# Side-chain replacements in a nanobody against a RelE/StbE family toxin

The target is an addiction module toxin of the RelE/StbE family. The site spans a helical surface and a neighbouring strand.

Target sequence: MKTSGNKTYTIKFLKNVIEKEIPALPAKIKLMVQEAIKKRLTVDPFNLGKPLCHSFRGQYRIRVSNYRIIYIINHSERKVLITAVGYRKNIYKHRRLHN

Starting binder, a 126-residue nanobody: QVQLQESGGGLVQAGGSLRLSCAASGRTSRIKVMGWYRQAPGKEREFVATITRGGFTNYADSVKGRFTISRDNAKNTVYLQMNSLKPEDTAVYYCAATRNTFSPWFAQQVGAMDYWGQGTQVTVSS

Computed backbone of the complex, before any changes:
């Protein structure tokens, strides 16, 4: 798979993320998250993120301070779907892990 | 609870200039970002320019160098100075505002604006 260093990805958001999770972030973190999405996930979401496993298999994350951005990559359509944004200690609770 | 009123639209020849104004009234103290969007016939509404409460601006590539957004803090008014107008700039121009600290780039991706004006027509003749 070629990286998309010369091509950009379109960003999409789950409704809960754009309406609830991002607006609820502390002001400085909200801006940092937006810049991270703009500068990192539009450019190279595959190489700049860490793949997740277990119940989150197929998803990736990047870190912004003590917060995480969780996403899925559709390489063929060059789209990134943001599925969660939240504080590192809490973000995985809402997505029940398989035991 | 916030009203936005655009003015300054009209007919102008290519190469000309227009200045749009958007006055915000009502509960404006929490507005963090204001901006301009436009919709040409048969096309989707598109981002033009935004300005944050702190004065940070962002522009669509198609208008950089020709359009300038500015803000009069005392009047809760934003302006769009449009120079070197082209027929392709013909559209209804909408003022928009949000209480969220969304950046101009981010807002254009997701349509996160809370309030919209009625729009003002700009027509650029060849």
């Amino acid at each position: 798979m070629k990286t998309s260093g010369n091509k950009t990805y379109t960003i999409k958001f789950l409704k809960n993320v754009i309406e609830k999770e991002i607006p609820a972030l502390p002001a400085k973190i909200k801006l940092m998250v937006q810049e991270a999405i703009k500068k990192r996930l539009t450019v190279d979401p595959f190489n700049l993120g860490k793949p997740l496993c277990h119940s989150f298999r197929g998803q990736y994350r990047i870190r912004v301070s003590n917060y995480r951005i969780i996403y899925i990559i559709n390489h063929s359509e060059r789209k990134v779907l943001i599925t969660a944004v939240g504080y590192r200690k809490n973000i995985y609770k809402h997505r029940r892990l398989h035991n | 609870q916030v009203q936005l009123q655009e003015s300054g639209g009209g007919l102008v020849q290519a190469g000309g200039s227009l200045r749009l104004s958007c006055a915000a009234s009502g509960r404006t103290s929490r507005i963090k970002v204001m901006g301009w969007y436009r919709q040409a016939p048969g096309k989707e509404r598109e981002f033009v320019a935004t300005i944050t409460r702190g004065g940070f601006t962002n522009y669509a590539d198609s208008v950089k160098g020709r359009f300038t957004i500015s803000r009069d803090n005392a009047k809760n008014t934003v302006y769009l100075q449009m120079n070197s107008l082209k027929p392709e700039d013909t559209a209804v121009y909408y003022c928009a505002a949000t209480r969220n600290t969304f950046s101009p780039w981010f807002a254009q991706q997701v349509g996160a604006m809370d309030y919209w004006g009625q729009g003002t027509q700009v027509t650029v003749s060849s």

Numbering runs sequentially along each chain, with no antibody scheme. All structures and outcomes here come from computation, and none is measured.

Every replacement lies in the binder's CDR3 loop. Initially, binder T101 hydrogen-bonds to target K30 and Q34, binder S103 also bonds to Q34, and binder F102, W105 and F106 supply aromatic packing. Each round modifies the current lead, the best design so far.

## Round 1: F106L and Q108Y

Would the F106L, Q108Y variant bind less well than the starting design? Yes, it is predicted to bind less well.

Binder F106 nestles among target F13, I18, I22, Q34 and I37, while binder Q108 has no stable partner. The variant cannot be placed reliably. Leucine may underfill this largely hydrophobic patch, but either replacement could be responsible.

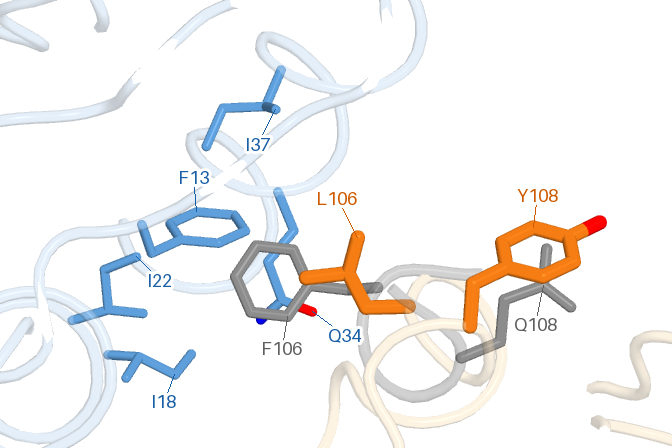
F106L and Q108Y on the earlier pose, with old side chains gray, new ones orange and target F13, I18, I22, Q34 and I37 blue. Each close-up shows one of several predicted models, with close polar atoms joined by dashes; only those that persist from model to model count as bonds in the text.

## Round 2: Q109N

If the Q109N variant were made, would it lose grip on the target? Yes, its modelled grip loosens.

Asparagine keeps the amide on a side chain one carbon shorter. Binder Q109 has no lasting contact to lose, and the variant's pose is uncertain, so the contacts offer no explanation.

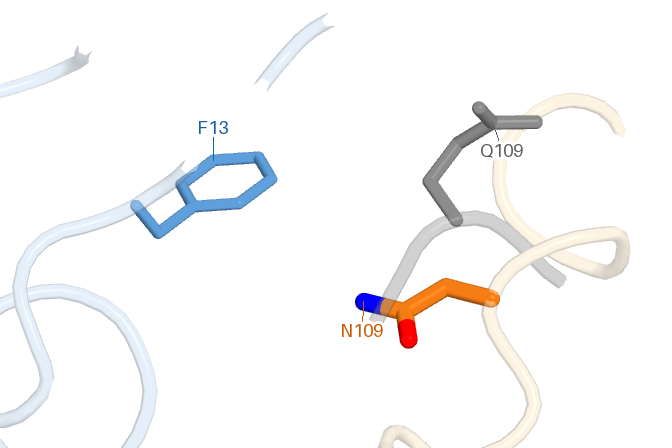
Q109N overlaid on the earlier pose, near target F13.

## Round 3: S103Q and F106L

Does binding go up, down or stay flat after S103Q and F106L? Predicted binding goes down.

Binder S103 bonds to target Q34 through both backbone and side chain. Glutamine may be too long for that arrangement, while leucine again removes the ring at binder 106. No dependable pose emerges, and the effects cannot be separated.

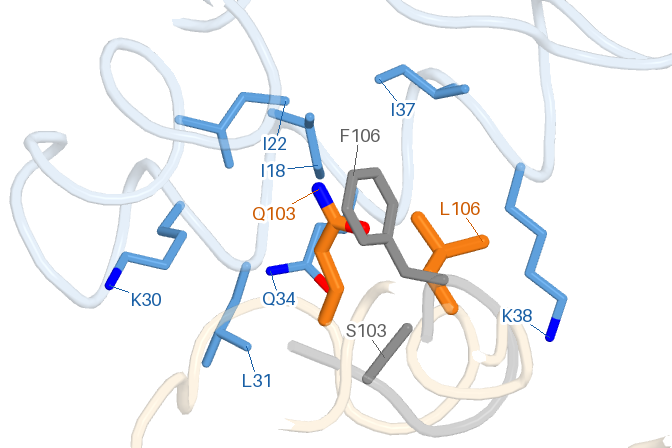
S103Q and F106L on the earlier pose, with target residues including I18, I22, Q34 and I37.

## Round 4: W105F and F106W

Do W105F and F106W sacrifice binding strength? Yes, computed strength falls.

Binder W105 lies against target I37, K38 and T42. The swap shrinks that ring and enlarges its neighbour, leaving the pose unresolved. Aromatic character alone appears insufficient.

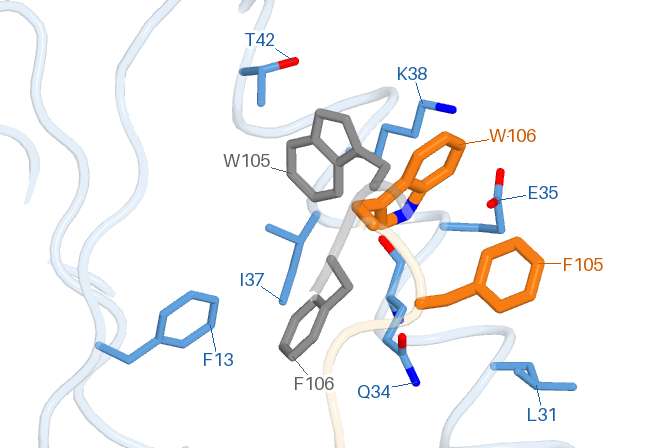
W105F and F106W on the earlier pose, with target residues including F13, I37, K38 and T42.

## Round 5: G111D

How does G111D compare with the current lead? It is expected to underperform.

Binder G111 makes no consistent contact, and the variant has no trustworthy placement. Aspartate adds charge and restricts the backbone, but the contacts do not reveal the cause. The starting design remains the lead.

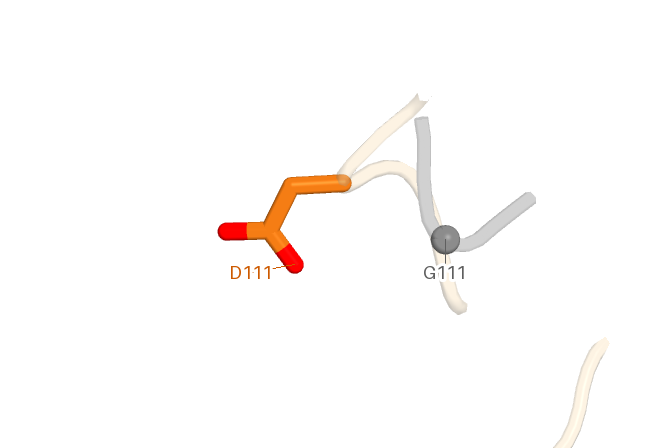
G111D, with no target residue near enough to draw.

## Round 6: V110E and D114S

Would the V110E, D114S variant bind less well than the current lead? No, it is predicted to bind far better.

Where binder V110 has no regular partner, E110 forms a salt bridge with target K12 on the strand. Binder 114 stays unengaged, and binder F102 stops packing against target Q34. The new charge pair plausibly explains the gain, although D114S may contribute. Both replacements are carried forward.

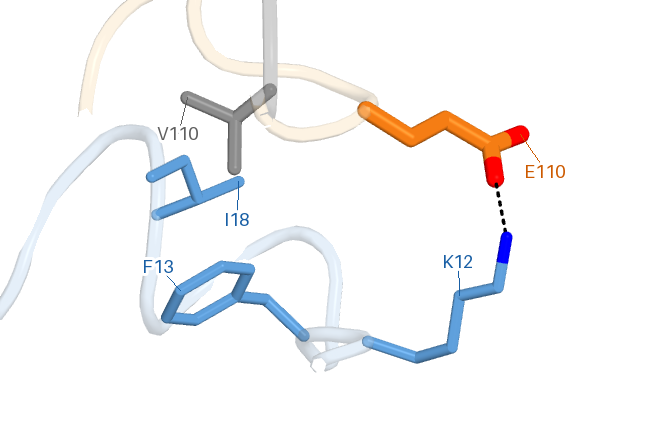
V110E beside target K12, F13 and I18.

## Round 7: F106S

If the F106S variant were made, would it lose grip? Yes, its predicted grip loosens greatly.

Small, polar serine replaces the ring that rests on target F13, I18, I22, Q34 and I37. No reliable pose remains, probably because so much hydrophobic packing is removed.

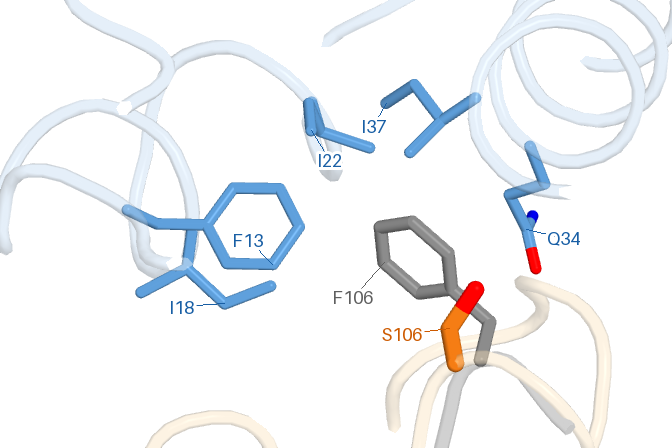
F106S on the earlier pose, among target F13, I18, I22, Q34 and I37.

## Round 8: E110D

Up, down or flat: where does binding go after E110D? Sharply down, in the prediction.

Aspartate keeps the negative charge that pairs binder E110 with target K12, but is one carbon shorter. Insufficient reach is a likely reason, though the variant's placement is too uncertain to confirm it.

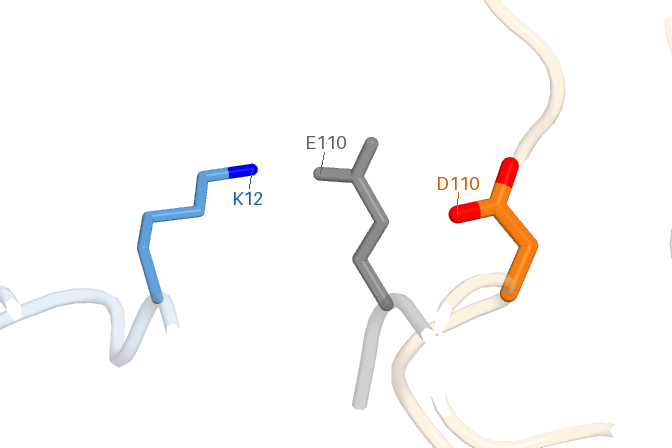
E110D on the earlier pose, with target K12.

## Round 9: T98S, W105F and F106W

Do T98S, W105F and F106W sacrifice binding strength? Yes, modelled strength declines.

Binder 98 has no stable contact before or after. Binder F105 keeps target I37 and K38, loses T42 and picks up F13 and Q34. Binder W106 adds target K30 and V33 to the old ring's partners. Binder F102 and Q109 also gain packing, against target P23 and I18 respectively.

However, binder E110 loses its salt bridge to target K12, and binder S103 its backbone hydrogen bond to target Q34. The extra packing seems not to repay those losses.

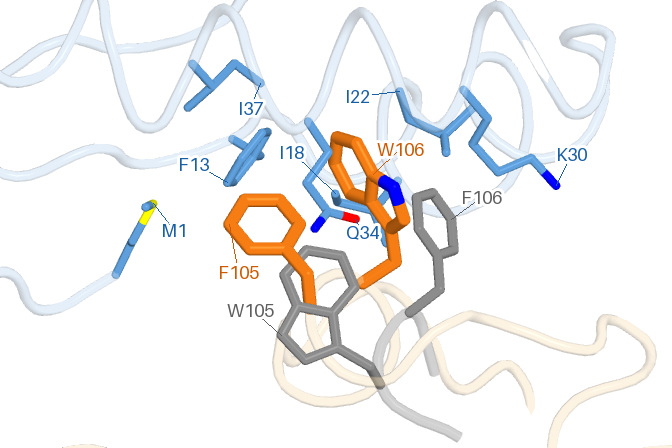
W105F and F106W, with the old binder laid onto the new pose, near target F13, I18, K30, Q34 and I37.

## Round 10: T101I and W105F

How does the T101I, W105F variant fare against the current lead? It is expected to do far worse.

In this lead, binder T101 makes a backbone hydrogen bond to target Q34. Isoleucine adds nonpolar bulk there, while phenylalanine at binder 105 offers target I37, K38 and T42 less surface. Either could matter, and the variant has no clear pose.

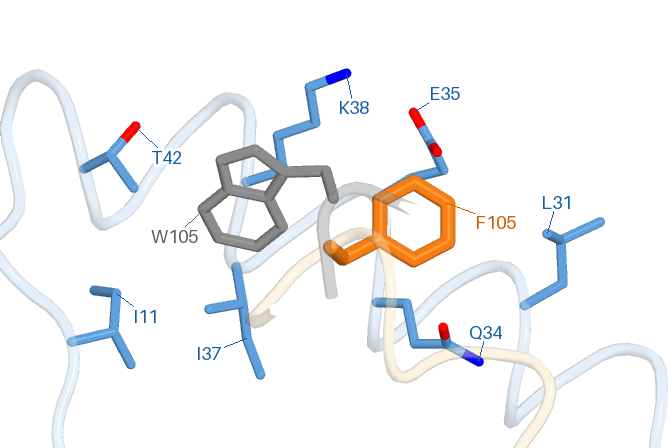
W105F on the earlier pose, with target residues including I37, K38 and T42.

## Round 11: W105T, F106Y and A112V

Would the W105T, F106Y, A112V variant bind less well than the current lead? Yes, predicted binding is much weaker.

The binder loses its broad ring at 105, gains a hydroxyl at the hydrophobic contact of 106, and grows at 112, which only grazes target I18. Each is a possible cost, and the variant cannot be positioned with confidence.

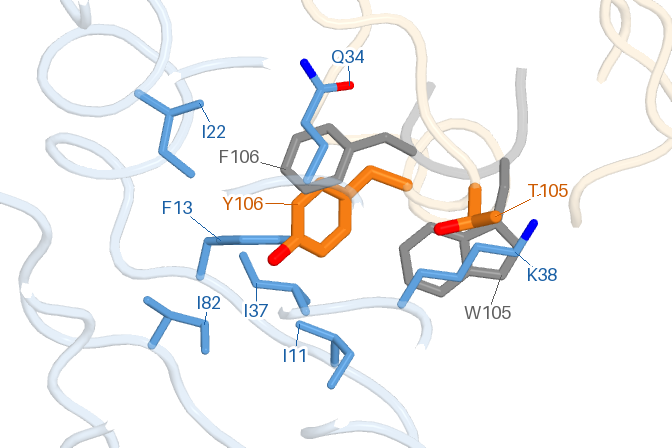
W105T and F106Y on the earlier pose, with target residues including F13, I22, I37 and K38.

## Round 12: F106W

If F106W were made alone, would the binder lose grip? Yes, its computed grip becomes far looser.

The packing of binder F106 around target F13, I18 and I22 gives way to an unresolved pose. Tryptophan can be accommodated in round 9, but every variant carrying it falls behind, suggesting that phenylalanine's shape suits this patch better.

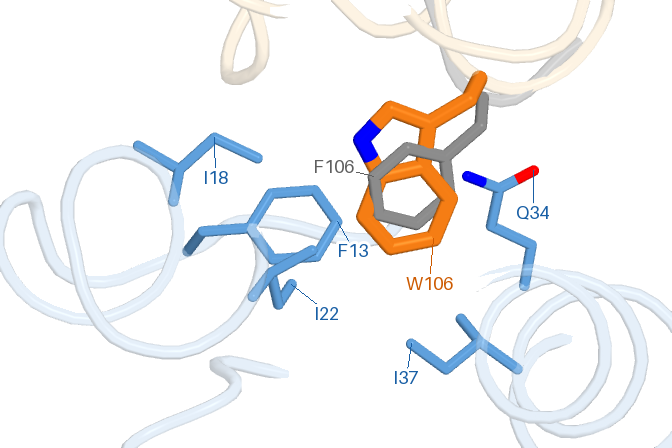
F106W among target F13, I18, I22, Q34 and I37.

## Round 13: S103T

Is binding up, down or flat after S103T? Predicted binding is up.

In the current lead, binder S103 holds target Q34 only through a backbone hydrogen bond. Threonine keeps that bond and adds a side-chain bond and packing, perhaps because its methyl group fills space and orients the hydroxyl.

Binder T101 gains a backbone bond to target K30, and binder F102 settles against target K30 and Q34, while binder Q109 loses packing with target F13. S103T joins the lead.

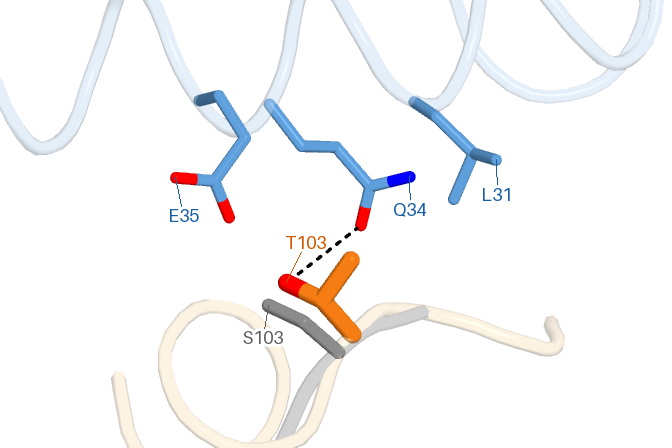
S103T beside target L31, Q34 and E35.

## Round 14: T101A, W105D and A112W

Do T101A, W105D and A112W sacrifice binding strength? Yes, the predicted loss is large.

Alanine trims binder T101, whose backbone bonds to target K30. Aspartate removes the ring lying on target K38 and T42, and tryptophan may crowd the spot where binder A112 brushes target F13 and I18. With no credible pose, the cause stays open, but an acid near target K38 does not rescue this combination.

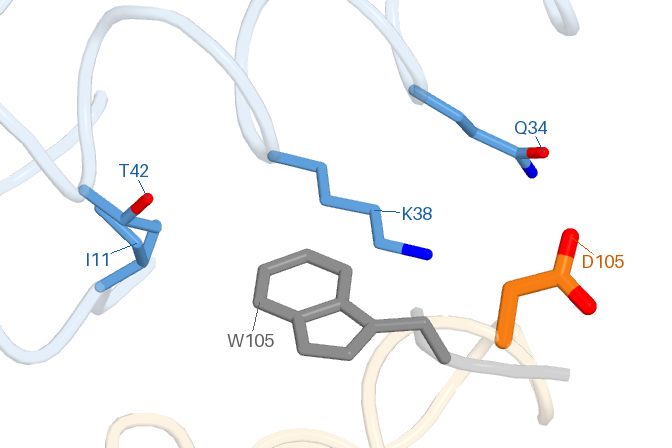
W105D with target I11, Q34, K38 and T42.

## Round 15: A107L, Q109N and G111D

How does the A107L, Q109N, G111D variant compare with the current lead? It is expected to outperform it by far.

Binder 109, previously unengaged, now hydrogen-bonds to the backbone of target I11. Where binder G111 only skims target F13 and I18, D111 forms a salt bridge with K12, bonds to the backbone of F13 and packs against that residue. Binder 107 has no persistent contact either way. Binder T101 adds a bond to target K30, and binder F102 reaches target P23.

Q109N and G111D each hurt the starting design, so context seems decisive. E110 or other replacements may position the loop along the strand, though no variant isolates this. All three are carried forward.

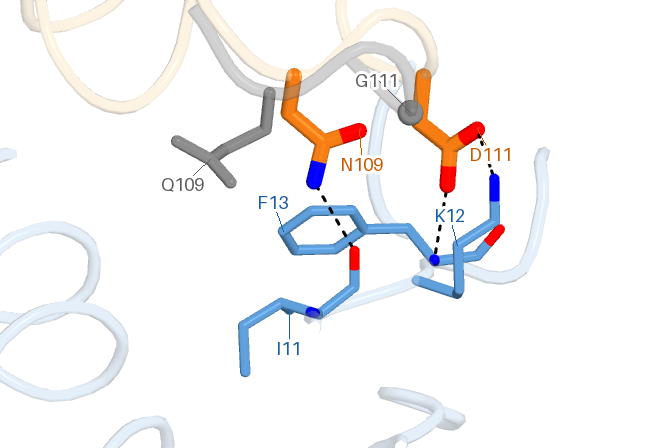
Q109N and G111D beside target I11, K12 and F13.

## Round 16: T101P, T103S and N109H

Would the T101P, T103S, N109H variant bind less well than the current lead? Yes, modelled binding is far weaker.

Proline, lacking both a backbone NH and a hydroxyl, loses the bonds to target K30. Binder S103 scarcely reaches target Q34, and binder H109 trades the bond to target I11 for packing against I11 and F13. The pose moves, and binder F102 leaves target K30. The lost hydrogen bonds probably matter together, and the lead is unchanged.

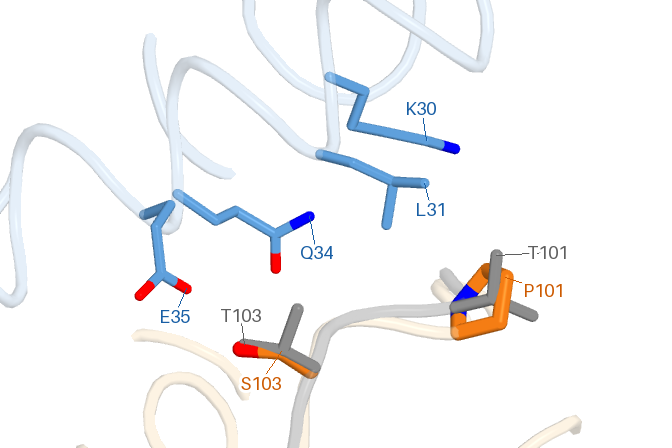
T101P and T103S with target K30, L31, Q34 and E35.

## What this target wants from a binder

The best design comes from round 15 and is predicted to bind far better than the start, with a confidently modelled interface. It carries S103T, A107L, Q109N, V110E, G111D and D114S.

Final sequence: QVQLQESGGGLVQAGGSLRLSCAASGRTSRIKVMGWYRQAPGKEREFVATITRGGFTNYADSVKGRFTISRDNAKNTVYLQMNSLKPEDTAVYYCAATRNTFTPWFLQNEDAMSYWGQGTQVTVSS

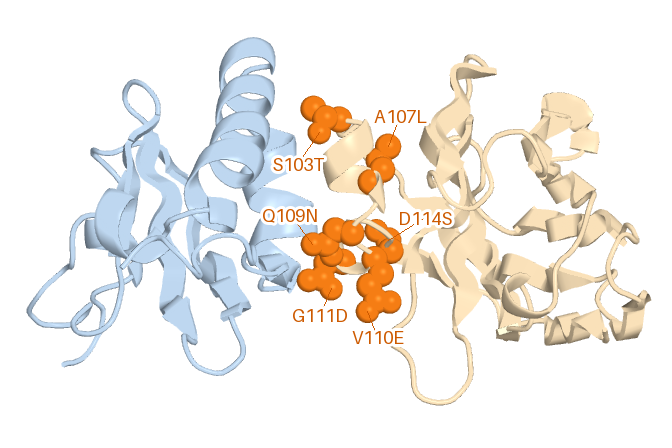
The whole final complex, with the target pale blue, the binder pale orange and side chains that differ from the start as orange spheres.

The predictions favor an aromatic core: phenylalanine at binder 106 against target F13, I18, I22, Q34 and I37, and tryptophan at binder 105 against target I37, K38 and T42, although 105 is never varied alone. Binder N100 and F102, both unvaried, add packing around target P23.

Along the helical surface, they favor threonines at binder 101 and 103, bonding to target K30 and Q34 respectively. Along the strand, they favor glutamate at binder 110 for target K12. In that setting, binder N109 and D111 bond to the strand's backbone, with D111 also pairing with K12.

The predictions argue against shrinking or enlarging binder F106, shortening E110, or trading hydrogen bonds and salt bridges for extra packing.